A tryptophan on a loop marked this site on the target, an SRCR domain-containing protein from Actinomycetes. Beside it ran strands that mixed aromatic and aliphatic side chains with glutamates.

Target sequence: MNESLPADVADVLAAVLNGDTLAHIALQRQVPHLSVRARCTCGCGTAYFQLDTGKVEAAPTGPGTVVAGEAQLVTEAGECPGEVLVFTQDGYLSWVEVCSWSDDLEVTLAAARHWLRTGS

Starting minibinder, 71 residues: SVLERHIARFDELMALITNPDHLRKVAKLLERMEAAAGRAAATDASDAVHEEVLSRYLRHAIGVAERDARQ

The predicted pose of the binder on its target:
């Protein structure tokens, strides 16, 4: 149960790490032990994680920094104003990055939770 | 690499942009790219950010520049 995580982070992680791969299954097991240690000061909602690595196994994402999950944001109108990327460090969740390519829409992690459509 | 190809393509097209709305959009994408690079420095993860995030921002900037060429 991820009740201590901010809702935008929890929703995005659930949506992005929803694959049936061993990596995604292992990363979802890390989520109950996850907290946000910091956010980007720009207000985009990019979130840096803290995790007790003694309580969960590393996911099989490989050494170093890896994009373990990604999703395009798709509005109801069919626009693609940005993407979210989930990074791991040595198999542990490390941060979620919000990328914005729109000059018309405010693309933040909070907004992104509404545009992570299925068909993923 | 993908990033190197995107940089070369962007430099070629950037010299040709004339539409001020397109210039404004490209400038905004570059600002966001700079912000992402700064965040990577805070995480000791610059290699991944350079490949994944910067390439994505450049691809979108190239798209704007290509639309400018076709206007």
């Amino acid at each position: 149960m991820n009740e201590s995580l901010p809702a935008d982070v929890a929703d995005v992680l659930a949506a992005v790490l929803n694959g049936d791969t061993l990596a995604h299954i292992a990363l979802q097991r890390q989520v109950p032990h996850l907290s946000v240690r910091a956010r980007c000061t720009c207000g985009c909602g990019t979130a840096y994680f803290q995790l007790d690595t003694g309580k969960v196994e590393a996911a099989p994402t490989g050494p170093g920094t890896v994009v373990a999950g990604e999703a395009q944001l798709v509005t109801e109108a069919g626009e693609c104003p940005g993407e979210v990327l989930v990074f791991t460090q040595d198999g542990y969740l490390s941060w979620v990055e919000v990328c914005s390519w729109s000059d018309d829409l405010e693309v933040t992690l909070a907004a992104a939770r509404h545009w992570l459509r299925t068909g993923s | 690499s993908v990033l190197e190809r995107h940089i070369a393509r962007f430099d070629e097209l950037m010299a040709l942009i004339t539409n001020p709305d397109h210039l404004r959009k490209v400038a905004k994408l570059l600002e966001r790219m700079e912000a992402a690079a700064g965040r990577a420095a805070a995480t000791d993860a610059s290699d991944a950010v350079h490949e994944e995030v910067l390439s994505r921002y450049l691809r979108h900037a190239i798209g704007v520049a290509e639309r400018d060429a076709r206007q």

All structures and binding effects described here were computed, and none was measured. The binder met the target with helices 2 and 3 and the loop between them. Each step made a mutation in the template, the best design up to that point, and was compared with it.

Step 1 was Y57M in helix 3. The binder's Tyr57 lay against the target's Cys99 and Trp101 and hydrogen-bonded to the backbone of Ser100. Computed binding went down sharply. The variant could not be placed reliably on the target, so its contacts were unknown; a flexible methionine probably could not replace the broad ring.

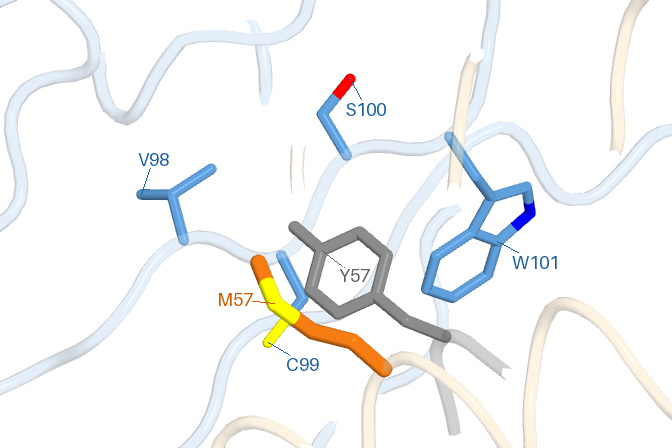
Y57M near the target's Cys99, Ser100 and Trp101, with the old side chain gray, the new one orange and target residues blue. These views use one predicted model apiece and draw its polar contacts as dashes; only those that persist from model to model count as bonds in the text.

Step 2, R56F, replaced a helix 3 arginine that formed salt bridges with the target's Glu70 and Glu83 and touched Leu85 and Trp101. The variant was predicted to bind far worse. Its position was uncertain, but phenylalanine would presumably leave those glutamates without a positive partner.

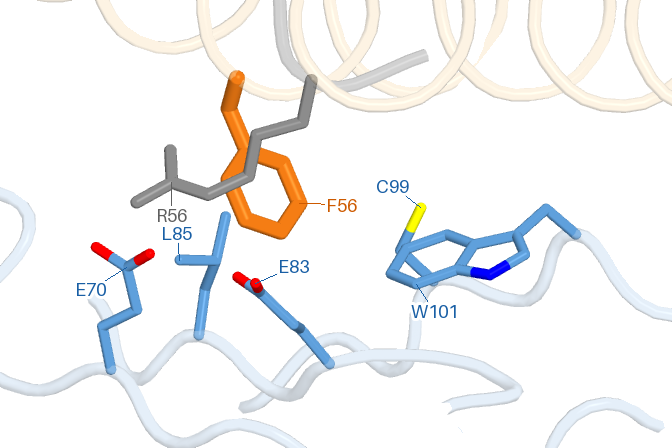
R56F with the target's Glu70, Glu83, Leu85 and Trp101.

Farther along helix 3, the binder's His60 rested on the target's Trp101 and hydrogen-bonded to it. With H60K in step 3, computed binding went down. No dependable complex emerged. A long, charged side chain may have suited the tryptophan less well than a shorter, largely neutral one.

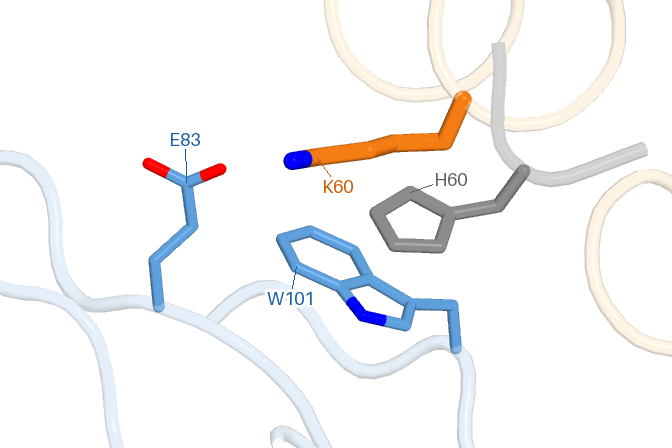
H60K beside the target's Glu83 and Trp101.

Step 4 made R39Y in helix 2, where the binder's Arg39 touched the target's Cys40 and Tyr48 and formed a salt bridge with Glu97. This design was predicted to bind much worse, and had no well-defined placement. Losing the charge pair was a likely cause, perhaps compounded by a rigid ring that fitted poorly.

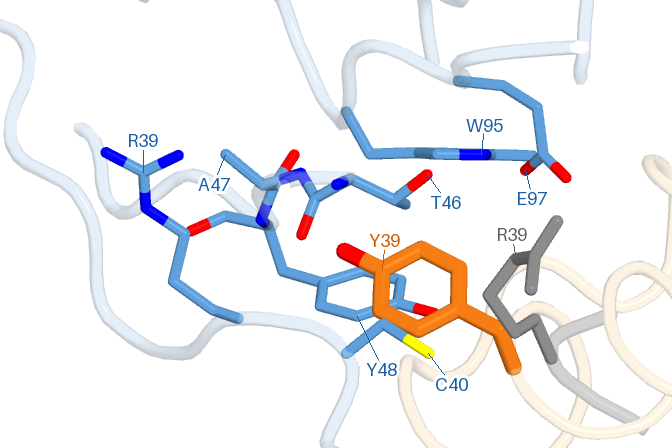
R39Y laid onto the template's pose, near the target's Cys40, Tyr48, Trp95 and Glu97.

In step 5, R32T removed a helix 2 arginine that lay along the target's Ser100, hydrogen-bonding to that serine and to the backbone of Ser100 and Ser102. Computed binding fell steeply. The complex was too uncertain to interpret, though threonine was probably too short to reach those partners.

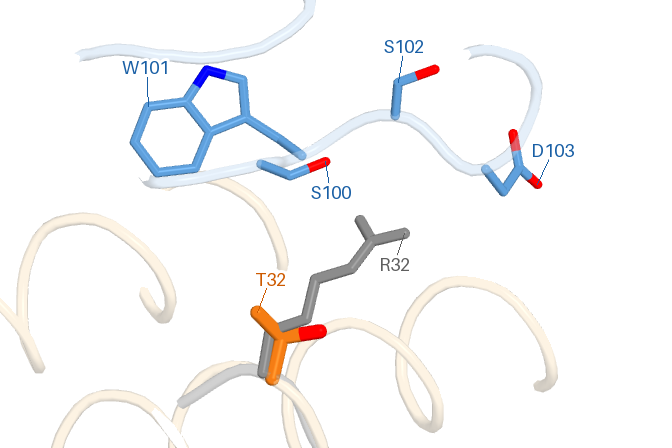
R32T overlaid on the template's pose, with the target's Ser100, Trp101, Ser102 and Asp103.

Step 6, R39D, exchanged the arginine next to the target's Cys40, Tyr48 and Glu97 for aspartate. The variant was predicted to bind worse. It had no trustworthy pose, but an acid could not have kept the salt bridge to Glu97. Charge alone did not explain why tyrosine had cost more.

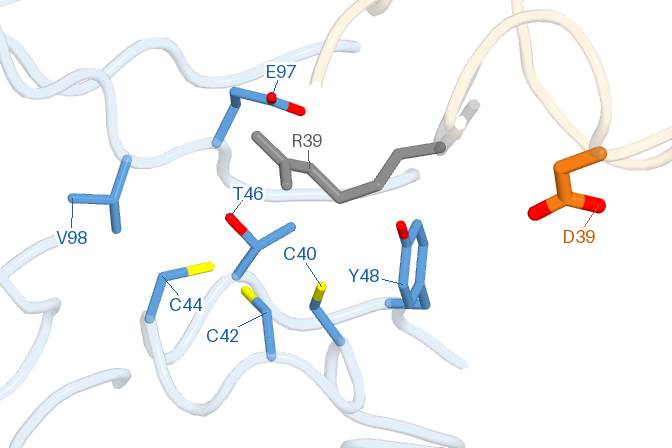
R39D laid onto the template's pose, near the target's Cys40, Thr46, Tyr48 and Glu97.

The binder's Leu29, in helix 2, leaned against the target's Trp101. Step 7 introduced L29F, and computed binding went down. The new ring's contacts could not be established. Since both residues are hydrophobic, size or shape was the likelier problem.

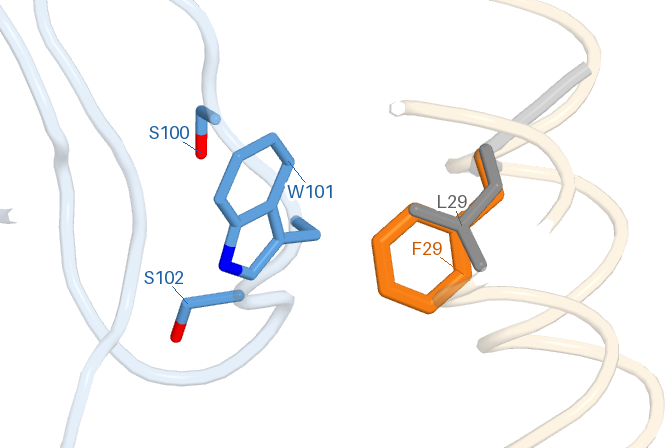
L29F with the target's Ser100, Trp101 and Ser102.

Step 8 was T43F, at the end of helix 2, where the binder's Thr43 had no lasting contact with the target. The variant was predicted to bind better. Phe43 reached the target's Arg37 and Tyr48, probably covering surface that the small threonine had left open; an aromatic ring can lie favorably against both kinds of side chain. T43F entered the template.

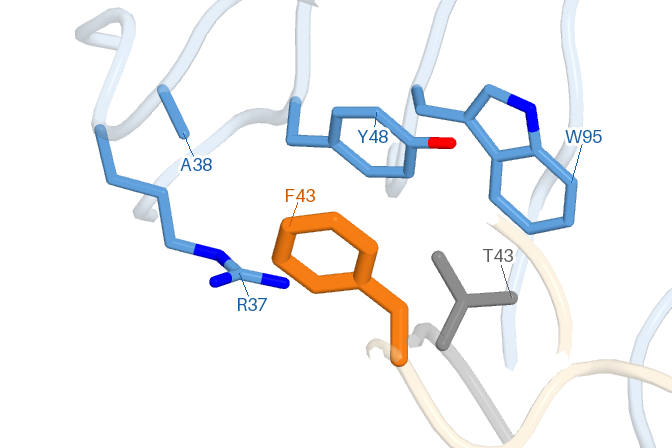
T43F among the target's Arg37, Tyr48 and Trp95.

Step 9 made Y57E, replacing the binder ring that met the target's Cys99, Trp101 and Ser100 backbone. Computed binding dropped a long way, and no reliable pose was found. Glutamate lacked the aromatic face and would presumably have paid a price for shedding water beside nonpolar neighbors.

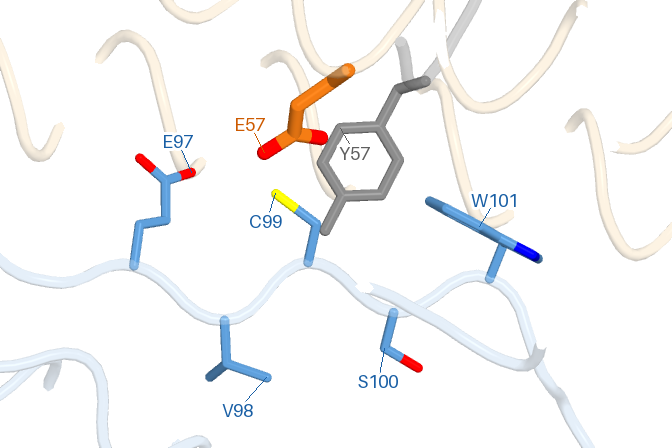
Y57E near the target's Glu97, Cys99, Ser100 and Trp101.

In step 10, E52V changed a helix 3 glutamate that lay against the target's Val67 and Phe87. The design was predicted to bind worse. Val52 kept only Val67, although the binder's Arg39, Phe43 and Val49 gained contact with the target's Glu97, Trp95 and Phe87, respectively. Valine's shorter reach or weaker preference for helices may have outweighed those gains.

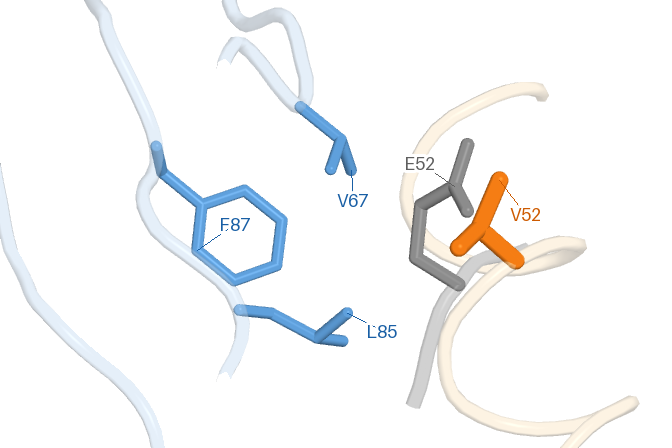
E52V with the target's Val67, Leu85 and Phe87.

Step 11 was K25Y in helix 2. The binder's Lys25 touched the target's Asp103 and hydrogen-bonded to the backbone of Trp101. Computed binding went down by a large margin. The variant's placement was unresolved; a slender, positive side chain probably suited this acidic stretch of loop better than a bulky ring.

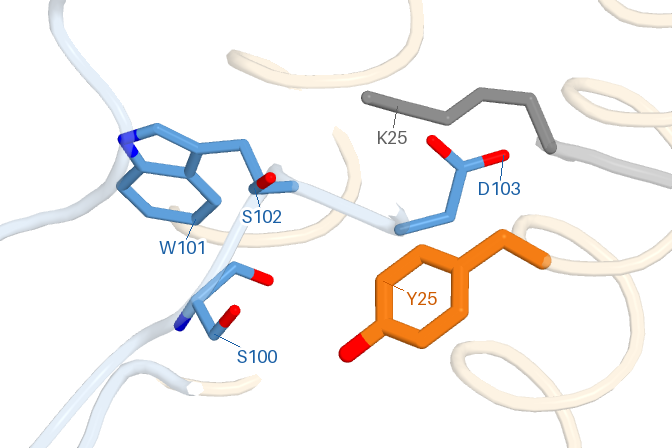
K25Y overlaid on the template's pose, beside the target's Trp101, Ser102 and Asp103.

Step 12, A40L, altered a helix 2 alanine that made no consistent contact with the target. The variant was predicted to bind far better. Leu40 settled against the target's Phe87 and Trp95, probably filling a hydrophobic gap. The binder's Arg39 now also lay against the target's Glu97, while Phe43 gained contact with Trp95 and a backbone hydrogen bond to Thr65. On binder helix 3, Val49 lost the target's Trp95, and Tyr57 lost its hydrogen bond to Ser100. A40L joined T43F in the template.

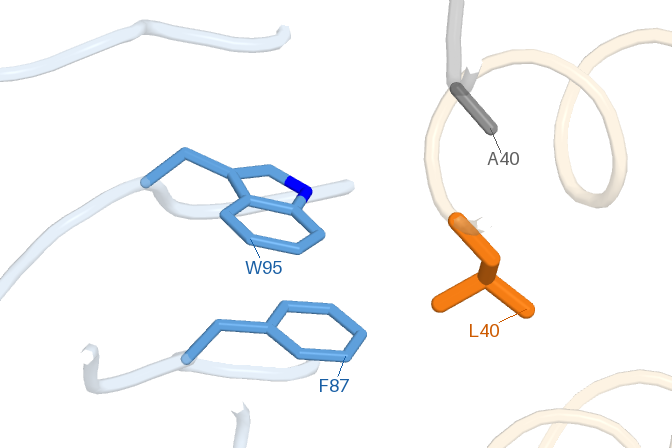
A40L beside the target's Phe87 and Trp95.

Asp44, in the binder's loop between helices 2 and 3, had no regular partner on the target. With D44G in step 13, computed binding went up. Gly44 only grazed the target's Thr65, which the binder's Val49 now touched as well. These contacts explained little, but glycine's backbone freedom may have eased the turn between the helices. D44G was carried forward.

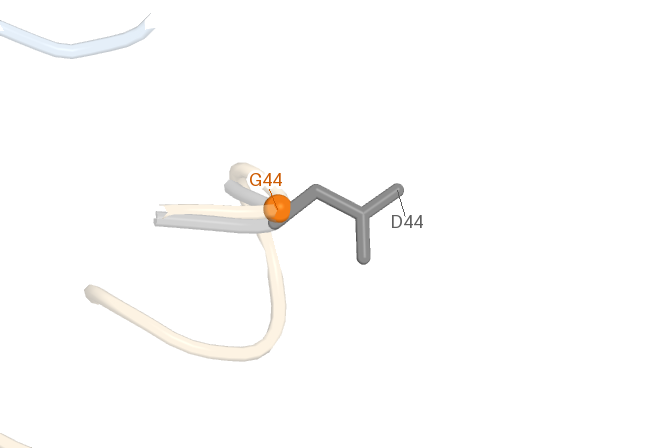
D44G, with no target residue near enough to be drawn.

Step 14 made R32K, at the binder arginine that hydrogen-bonded to the target's Ser100 and to the backbone of Ser100 and Ser102. This variant was predicted to bind worse. Lys32 kept the same contacts, so they did not account for the loss. Arginine's flat guanidinium group may have offered better hydrogen-bond geometry than lysine's amine.

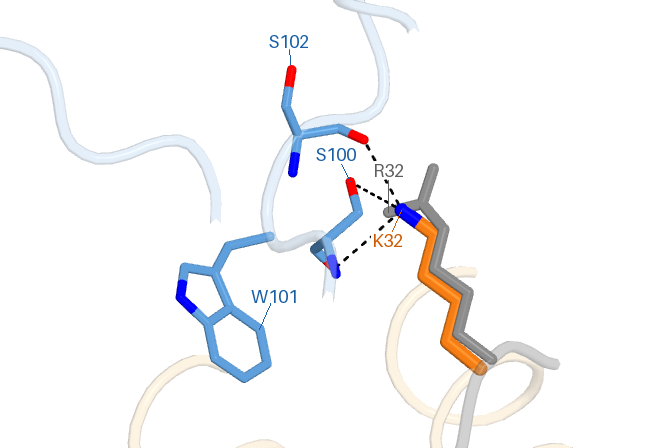
R32K with the target's Ser100, Trp101 and Ser102.

In step 15, R24K replaced a helix 2 arginine that just brushed the target's Asp103. Computed binding stayed about level, and the template kept arginine. Lys24 had no persistent target contact, suggesting that this position at the rim contributed little.

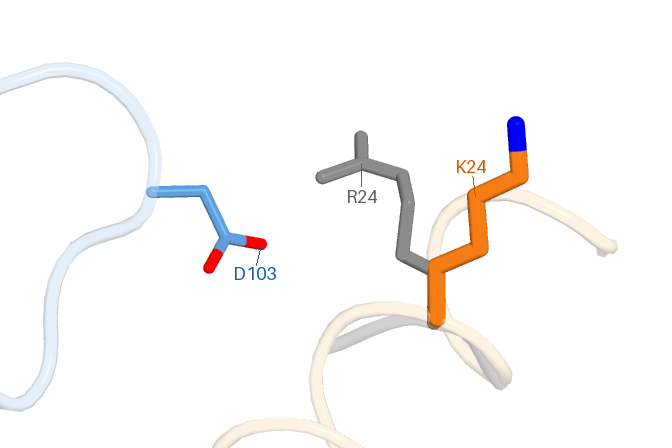
R24K near the target's Asp103.

Step 16 was R39H. In the template, the binder's Arg39 lay against the target's Tyr48 and Glu97, with a salt bridge to the latter. Computed binding went down. His39 hydrogen-bonded to both residues and still touched Glu97, and the binder's His60 gained a hydrogen bond to the target's Trp101. These apparently did not make up for the positive charge, which tyrosine and aspartate had also lacked.

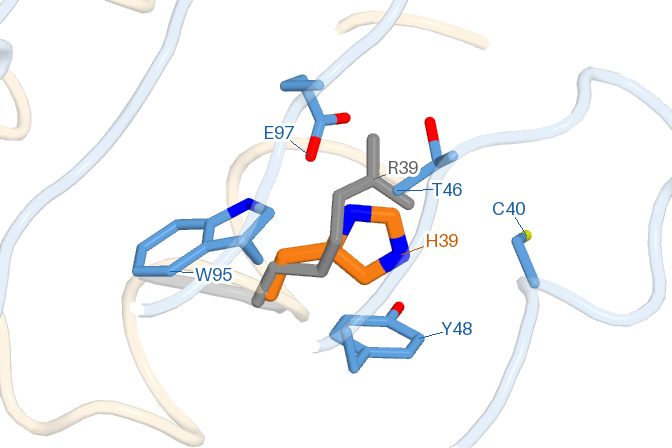
R39H among the target's Cys40, Tyr48, Trp95 and Glu97.

Step 17, R56K, changed the binder arginine that bridged the target's Glu70 and Glu83 and rested on Leu85 and Trp101. The variant was predicted to bind about as well as the template and was not kept. Lys56 preserved those interactions and also lay against Glu83. Elsewhere, the binder's His60 gained a hydrogen bond to the target's Trp101, and Val49 lost touch with Thr65. Set beside R56F, this suggested that the position needed a positive charge on a long side chain.

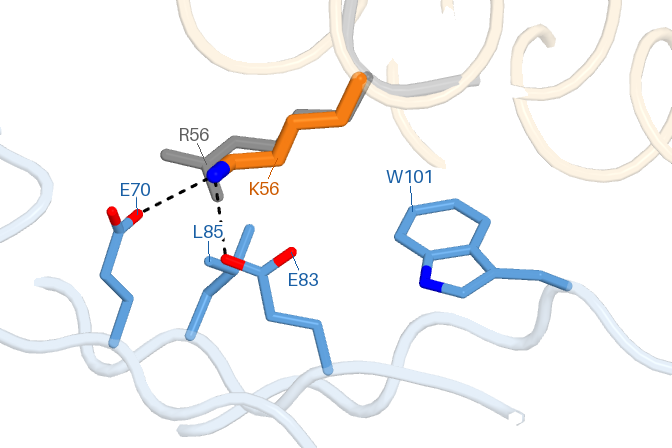
R56K with the target's Glu70, Glu83, Leu85 and Trp101.

Step 18 applied Y57E to the current template, in which Tyr57 touched the target's Cys99 and Trp101 without hydrogen-bonding to Ser100. Computed binding went far down, leaving no credible pose. With that hydrogen bond already absent, the loss pointed to the ring's packing, the cost of burying an acid, or both.

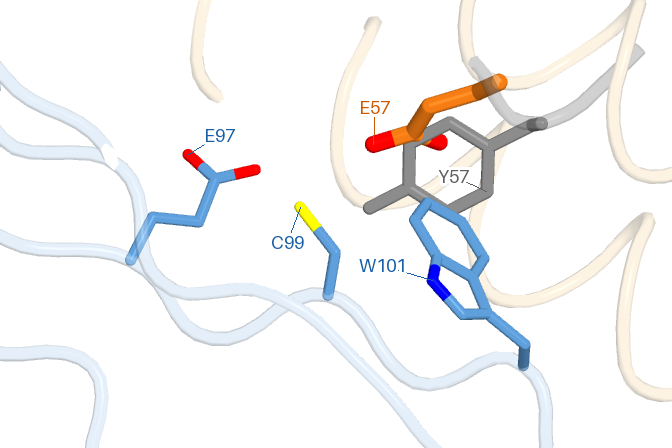
Y57E laid onto the template's pose, near the target's Glu97, Cys99 and Trp101.

In step 19, H60Q replaced the binder histidine resting against the target's Trp101. Computed binding hardly changed, and the template stayed as it was. Gln60 made the same contact. Given the result with lysine, a neutral polar side chain of moderate size seemed sufficient here, with or without a ring.

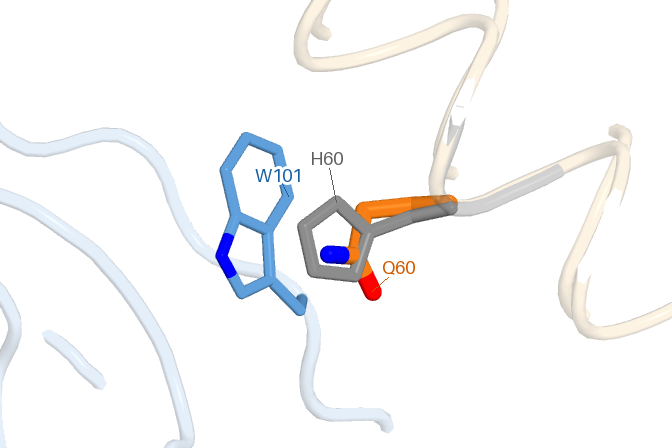
H60Q beside the target's Trp101.

The best design overall carried A40L+T43F+D44G. It was predicted to bind far better than the start, and its interface was modelled with confidence.

Final sequence: SVLERHIARFDELMALITNPDHLRKVAKLLERMEAAAGRLAAFGASDAVHEEVLSRYLRHAIGVAERDARQ

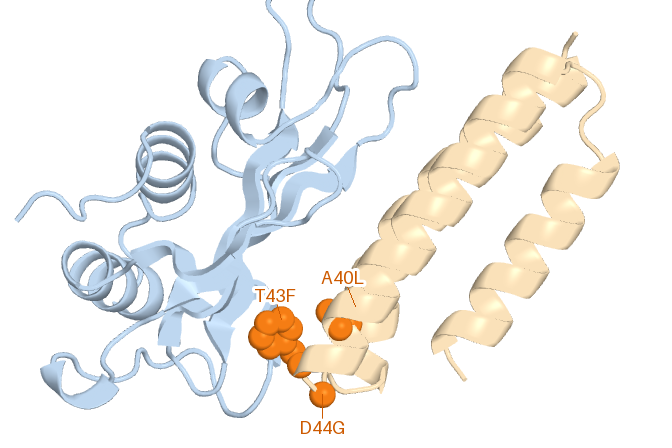
The whole final complex, with the target pale blue, the binder pale orange and the side chains that differ from the start as orange spheres.

Against this target, the predictions favored substantial hydrophobic side chains over the aromatic residues of the strands: the binder's Leu40 on the target's Phe87 and Trp95, which gave the largest gain, and its Phe43 on Tyr48 and Trp95. Glycine was preferred to aspartate at the adjoining binder position 44. They also favored positive charges opposite the target's glutamates, with arginine at binder position 39 for Glu97, and either arginine or lysine at 56 for Glu70 and Glu83.

Around the target's Trp101 loop, the preferred binder residues were tyrosine at 57, leucine at 29, histidine or glutamine at 60, arginine at 32 for hydrogen bonds to the backbone, and lysine at 25 beside the target's Asp103. The changes most to be avoided in the binder were removing the ring at 57, shortening 32 to threonine, and trading the positive side chain at 25, 39 or 56 for tyrosine or phenylalanine, as in K25Y, R39Y and R56F. Smaller computed losses came with aspartate or histidine at 39, lysine at 32 or 60, phenylalanine at 29 and valine at 52. In this series, added hydrophobic bulk raised computed binding where a small residue had made no lasting contact, and lowered it where it displaced a side chain already engaged with the target.